Student: The target is the ribonuclease VapC from Actinomycetota: MGGHEARTTGHARRSRDVTLDRALLDTAVFVYAVGADHPYRDPCRALLDPDALDAYGGEASVQAIQELLHQRTRRTSDRRAAADTALAMAELCPLHDLTTADLRRGLRLFQQHASLNGRDALHAATALNRGIPTIISPDPDLDHIDGLQRVDPIAAARMLHEP

The starting design is a 93-residue minibinder: PPPKEGYNPEAARRNRELLRRITAEVEALRAEQAKHDVDPAQAFILELLPAAGRFIQRLLDEGEPSAVVDYFLAREQRILAAYKRLFAAHLAQ

Predicted complex (target, then binder):
């Protein structure tokens, strides 16, 4: 029994088949979308389609863009290309600042969850502090955080296509 | 459907013309890129531009507020500028 039928919020949305509702995109979504062939690439590209982003409410943080910049710089050794790629990705969806409140909550999460690294703790805090119920990430270390549901990018992309 | 509050017909006409010009430029860049073996990131960013253009066209067709269309057109232009720098750097190699 798929008990996934959300209550109608009264909001008008373009796609009636999308079941996601506001989600923070982990750095990995951007990394896979711009990267080499990989099972996550096409799902992550679908999640970054402009129409899809508007329909499900995809959001990101400045932290995710900074991490993308670091990864692209390391991968390509091309500072200008890495920055231009990161700038293009930063334009796709609403982008949250990282605040002192995010840091404080992230540090508490880090203390509470032994497998959670500091970067993921800050992503989780960013979502929680803004009432964002979902984080799209391939990392199961983001499971089991009260108030936050992790959805794998492949699963999230499938939700875009549900009838 | 009737235009929404904040719709400005003169702004909408200007925005349709700008979108046509951007679309033509993106098509020309797609044709030029096809002659090259470019990095996957550059290729993906190029593909976002027609997708975003179709989204903006839908907003115009639905009579969305002109400030909303302005916002997404400005975004399209910034992504296009980033793409053009990436492609120019590729060609200089």
């Amino acid at each position: 029994m798929g008990g996934h039928e959300a209550r109608t919020t009264g909001h008008a949305r373009r796609s009636r088949d999308v079941t996601l509702d506001r989600a923070l995109l982990d750095t990995a979504v951007f990394v896979y979308a711009v990267g080499a062939d990989h099972p996550y690439r096409d799902p992550c590209r679908a999640l970054l389609d402009p129409d899809a982003l508007d329909a499900y409410g995809g959001e990101a943080s400045v932290q995710a863009i900074q991490e993308l910049l670091h990864q692209r710089t390391r991968r390509t050794s091309d500072r200008r290309a890495a920055a231009d790629t990161a700038l293009a990705m930063a334009e796709l969806c609403p982008l949250h600042d990282l605040t002192t409140a995010d840091l404080r909550r992230g540090l508490r999460l880090f203390q509470q969850h032994a497998s959670l690294n500091g970067r993921d703790a800050l992503h989780a805090a960013t979502a929680l502090n803004r009432g964002i119920p979902t984080i799209i990430s391939p990392d199961p270390d983001l499971d089991h955080i009260d108030g936050l549901q992790r959805v794998d990018p492949i699963a999230a992309a499938r939700m875009l296509h549900e009838p | 459907p009737p235009p929404k509050e904040g719709y400005n017909p003169e702004a909408a006409r200007r925005n349709r013309e700008l979108l046509r010009r951007i679309t033509a430029e993106v098509e020309a860049l797609r044709a030029e890129q096809a002659k090259h073996d470019v990095d996957p990131a550059q290729a993906f960013i190029l593909e976002l531009l027609p997708a975003a253009g179709r989204f903006i066209q839908r907003l115009l067709d639905e009579g969305e507020p002109s400030a909303v269309v302005d916002y997404f057109l400005a975004r399209e232009q910034r992504i296009l500028a980033a793409y053009k720098r990436l492609f120019a750097a590729h060609l200089a190699q």

How does it sit?

Tutor: Its second and third helices form the binding face. On helix 2, Ala41 makes a backbone hydrogen bond with target Val34, Phe44, Ile45 and Leu48 cover a largely hydrophobic patch, and Arg58 pairs with target Asp51. On helix 3, Arg78 and Arg85 pair with target Glu91 and Asp84. However plausible, these structures and all the outcomes are computed, not measured.

Student: Does the binder replacement p.Ala52Asp hurt or help?

Tutor: It hurts predicted binding relative to the parent, the best design so far. Both side chains rest against target Pro50 from helix 2, but aspartate probably pays for placing a charge beside a nonpolar ring. Binder Ala41 also loses its hydrogen bond.

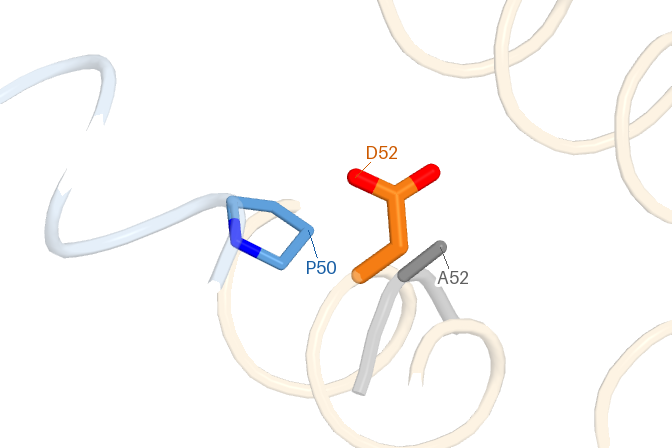
The replacement p.Ala52Asp beside target Pro50, with the old side chain gray, the new one orange and the target blue. In every panel, a dashed line is a polar contact in that particular model; the description keeps to bonds found in a majority of the models.

Student: Does p.Phe44Trp leave affinity intact?

Tutor: No, predicted affinity drops. Phenylalanine nestles among target Ala33, Arg45, Leu48 and Met89. Tryptophan keeps these and adds target Val34, but the binder shifts and loses its Ala41 hydrogen bond, suggesting that the ring is too large.

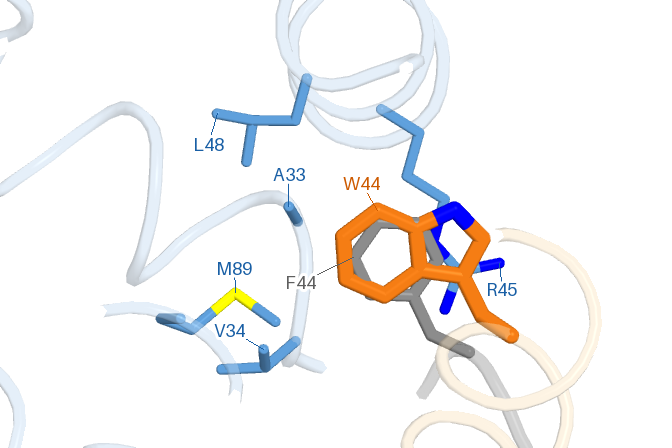
The replacement p.Phe44Trp among target Ala33, Val34, Arg45, Leu48 and Met89.

Student: Tell me if p.Leu86Phe compromises binding.

Tutor: Yes, predicted binding suffers badly. Either residue meets target Ala81 and Asp84 from helix 3. Binder Ala89 now reaches target Arg80, but binder Arg85 lies less snugly against target Asp84, and the Ala41 hydrogen bond disappears. The rigid ring may disturb how the helix sits.

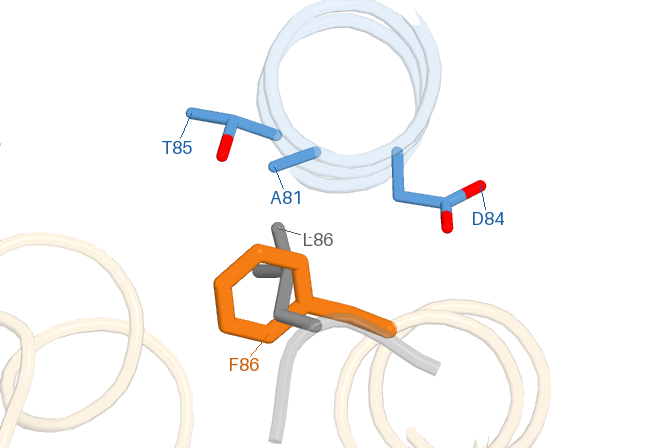
The replacement p.Leu86Phe near target Ala81, Asp84 and Thr85.

Student: Does p.Ala51Val help or hurt?

Tutor: Neither, by prediction, so the parent stays. Both residues touch target Pro50 from helix 2, and valine's extra carbons find no new partner.

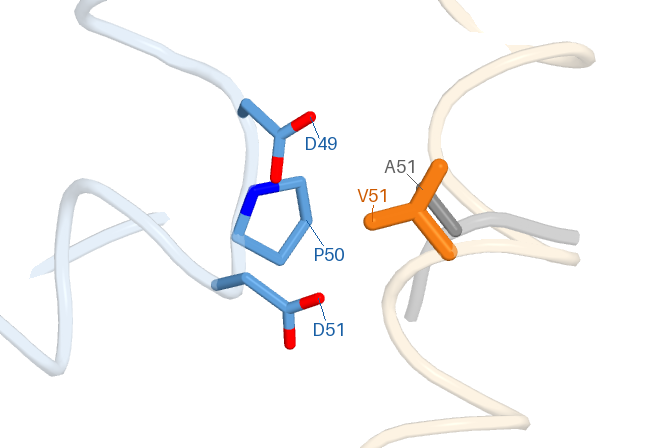
The replacement p.Ala51Val near target Asp49, Pro50 and Asp51.

Student: Is affinity preserved with p.Arg58Gln?

Tutor: No, it is expected to fall. Arginine forms a salt bridge with target Asp51, whereas the shorter, neutral glutamine holds no lasting contact.

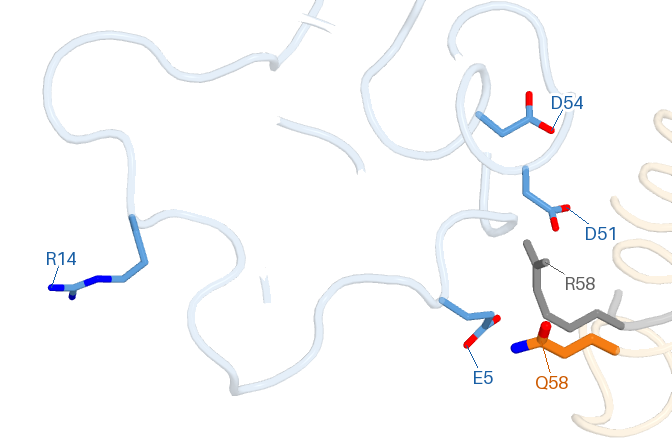
The replacement p.Arg58Gln with target Glu5, Arg14, Asp51 and Asp54.

Student: Does p.Arg85Val compromise binding?

Tutor: Yes, severely, in the prediction. Arginine lies against target Asp84 and pairs with its charge, while valine only grazes it. Binder Ala41 loses its hydrogen bond too. New contacts from binder Phe72 and Arg75 to target Asp54 evidently fail to compensate.

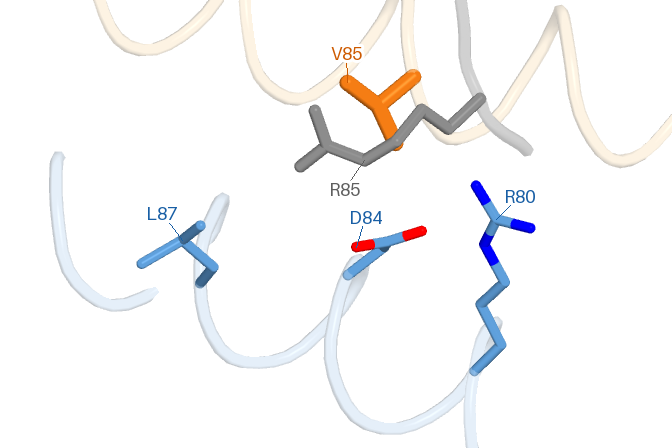
The replacement p.Arg85Val near target Arg80, Asp84 and Leu87.

Student: Say whether p.Phe44Leu hurts or helps.

Tutor: It hurts modelled binding greatly. Leucine retains target Ala33 and Arg45 and adds Val34, but lets go of Leu48 and Met89. With tryptophan also worse, this site seems sized for phenylalanine.

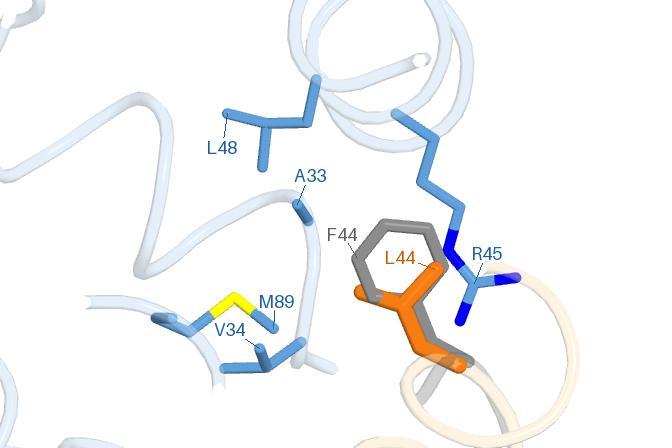
The replacement p.Phe44Leu among target Ala33, Val34, Arg45, Leu48 and Met89.

Student: Does p.Arg85Gln leave affinity intact?

Tutor: No, computed affinity drops, though less than with valine. Glutamine loses the salt bridge and scarcely reaches target Asp84. Polarity alone apparently cannot replace arginine's charge and length.

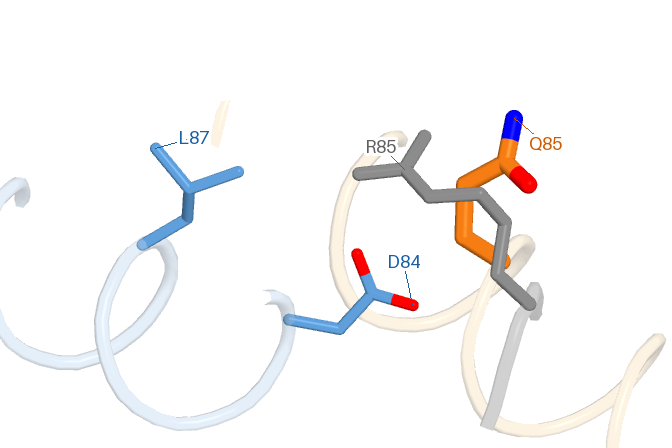
The replacement p.Arg85Gln near target Asp84 and Leu87.

Student: Tell me if p.Asp70Glu compromises binding.

Tutor: It doesn't; it strengthens predicted binding, and this candidate becomes the parent. Neither acid at this helix 3 position consistently touches the target, so contacts don't explain the gain. Glutamate's greater preference for helices might contribute.

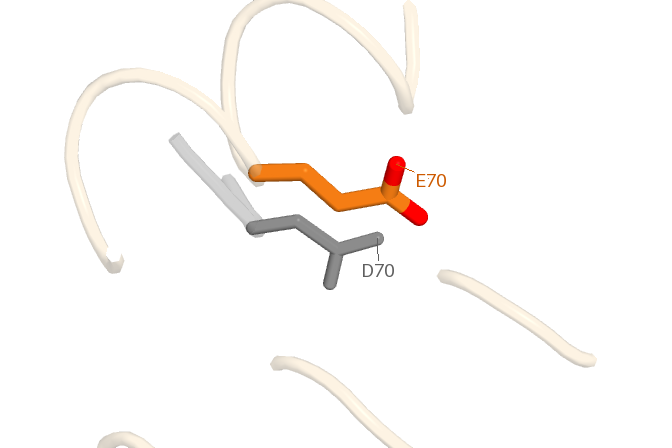
The replacement p.Asp70Glu, with no target residue close enough to draw.

Student: On that parent, does p.Ala41Phe help or hurt?

Tutor: It is predicted to hurt greatly. Alanine sits against target Val34, close enough for their backbones to bond. With phenylalanine, the binder cannot be placed reliably, so crowding is only a plausible guess.

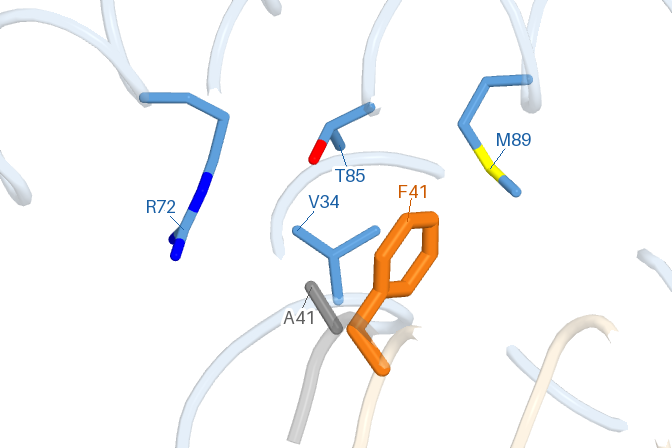
The replacement p.Ala41Phe with target Val34, Arg72, Thr85 and Met89.

Student: Does affinity hold with p.Arg58Met?

Tutor: No, predicted affinity falls steeply. Methionine gives up the salt bridge to target Asp51 without finding a stable partner, and binder Ala51 leaves target Pro50. Both neutral replacements here lose, which points to the charge.

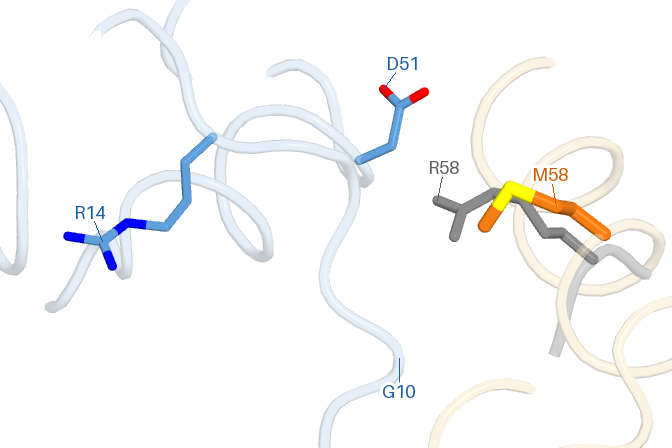
The replacement p.Arg58Met with target Gly10, Arg14 and Asp51.

Student: Does p.Phe72Ala compromise binding?

Tutor: No, modelled binding improves, and the replacement joins Glu70 in the parent. Neither side chain engages the target steadily from helix 3. Elsewhere, binder Phe55 gains target Pro50 and binder Arg58 bridges to target Asp54, while binder Ile45 loses a contact with target Met89. Removing the ring may let helix 2 settle differently.

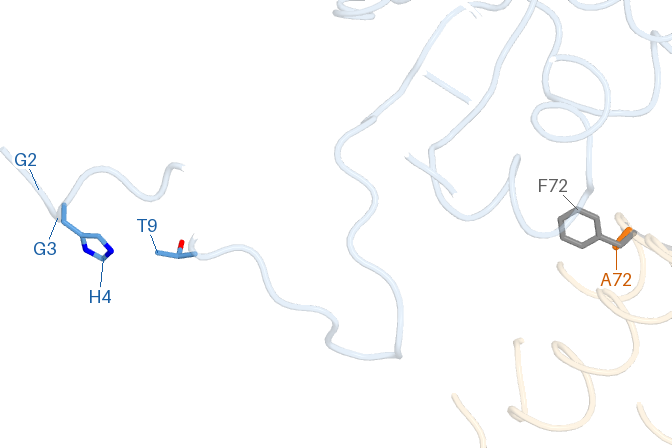
The replacement p.Phe72Ala with target Gly2, Gly3, His4 and Thr9.

Student: Say whether p.Tyr71Asp hurts or helps.

Tutor: It helps predicted binding and is carried forward too. This helix 3 position has no persistent target partner before or after. Binder Ile79 gains target Ala88, while binder Arg75 loses its hydrogen bond to the backbone of target Leu92. That exchange doesn't clearly explain the improvement.

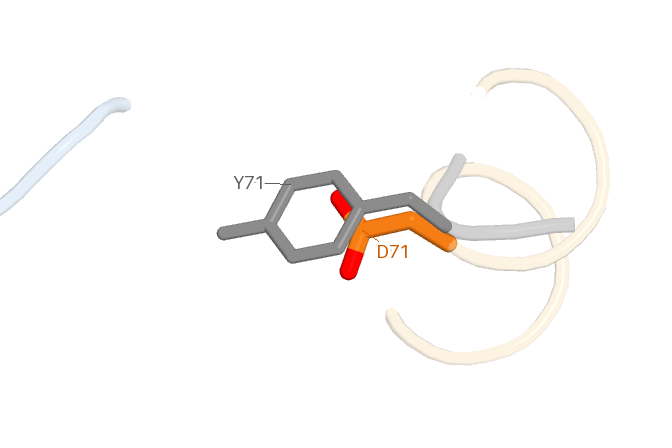
The replacement p.Tyr71Asp, with no target residue close enough to draw.

Student: Does p.Ile45Phe leave affinity intact?

Tutor: No, computed affinity drops. The ring keeps isoleucine's contacts with target Thr85 and Ala88 and adds Met89, and binder Phe44, Leu48 and Arg75 also gain contacts. These don't account for the loss, but touching more need not mean fitting better.

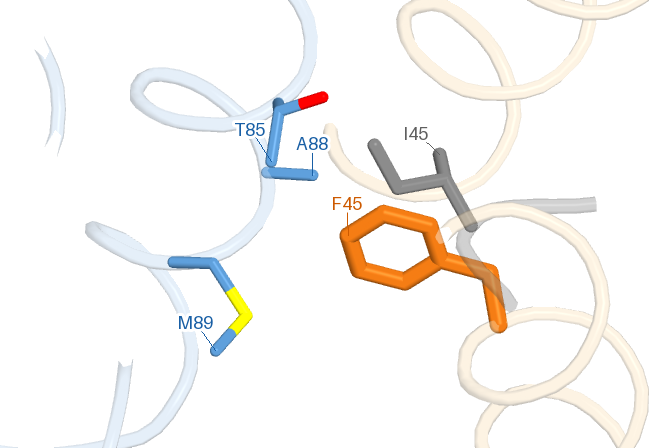
The replacement p.Ile45Phe near target Thr85, Ala88 and Met89.

Student: Tell me if p.Ala41Thr compromises binding.

Tutor: No, predicted binding is about the same, and the parent stays. Threonine still touches target Val34 and bonds to its backbone, adding a hydrogen bond to target Arg72. Binder Phe44 also reaches that valine. There seems to be room for a small side chain, though the extra bond brings no clear benefit.

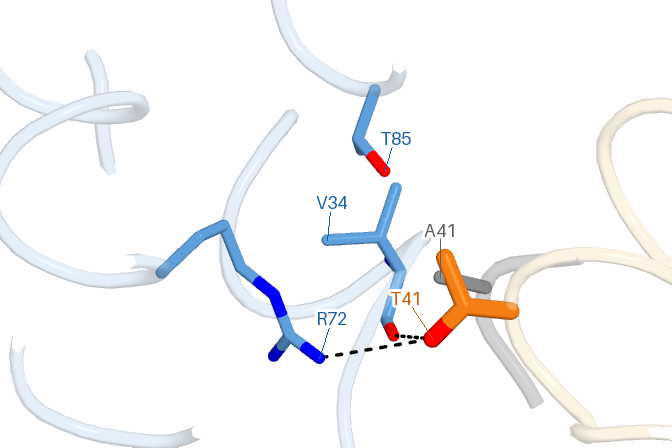
The replacement p.Ala41Thr near target Val34, Arg72 and Thr85.

Student: Does p.Ala74Ser hurt or help?

Tutor: Neither, by prediction, so it isn't kept. Alanine and serine alike lack a regular target contact at this helix 3 position.

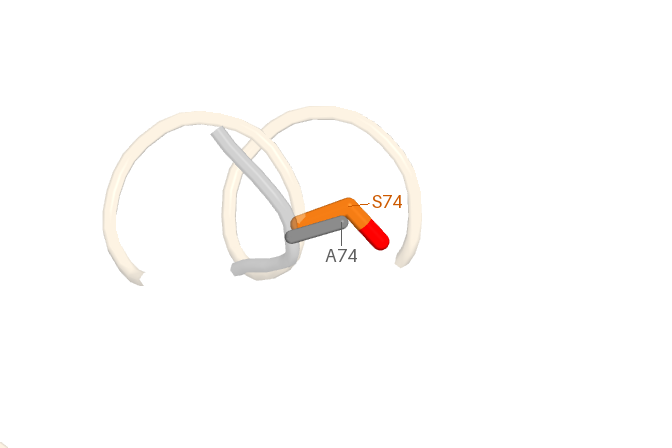
The replacement p.Ala74Ser, with no target residue close enough to draw.

Student: Which candidate is best overall?

Tutor: The one combining p.Asp70Glu, p.Tyr71Asp and p.Phe72Ala. It is predicted to bind far better than the start, with a confidently modelled interface: PPPKEGYNPEAARRNRELLRRITAEVEALRAEQAKHDVDPAQAFILELLPAAGRFIQRLLDEGEPSAVVEDALAREQRILAAYKRLFAAHLAQ

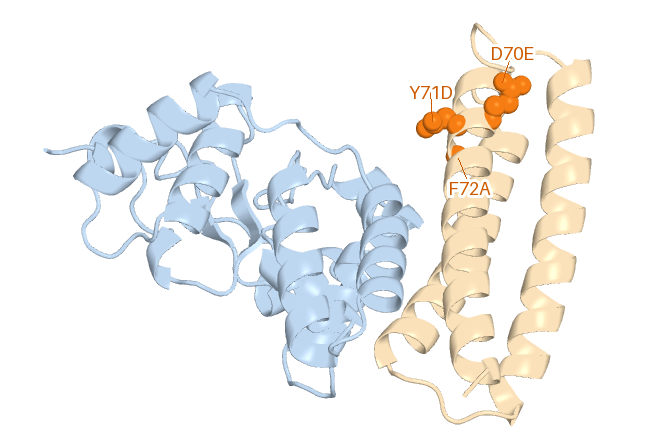
The final complex, with the target pale blue, the binder pale orange and the changed side chains as orange spheres.

Student: So what does this target want from a binder?

Tutor: The predictions favor a hydrophobic centre flanked by salt bridges. On the binder, that means phenylalanine at 44, aliphatic Ile45, Leu48 and Leu86, and a small residue at 41 against target Val34. Arginines at 58 and 85 suit target Asp51 and Asp84. Binder Asp39 and Arg78 also pair with target Arg72 and Glu91, though no candidate tests them.

The predictions disfavor neutralizing binder positions 58 or 85, resizing Phe44, putting aspartate at 52, or introducing phenylalanine at 41, 45 or 86. They favor keeping the binding face as it is, with Glu70, Asp71 and Ala72 on the stretch of helix 3 outside it.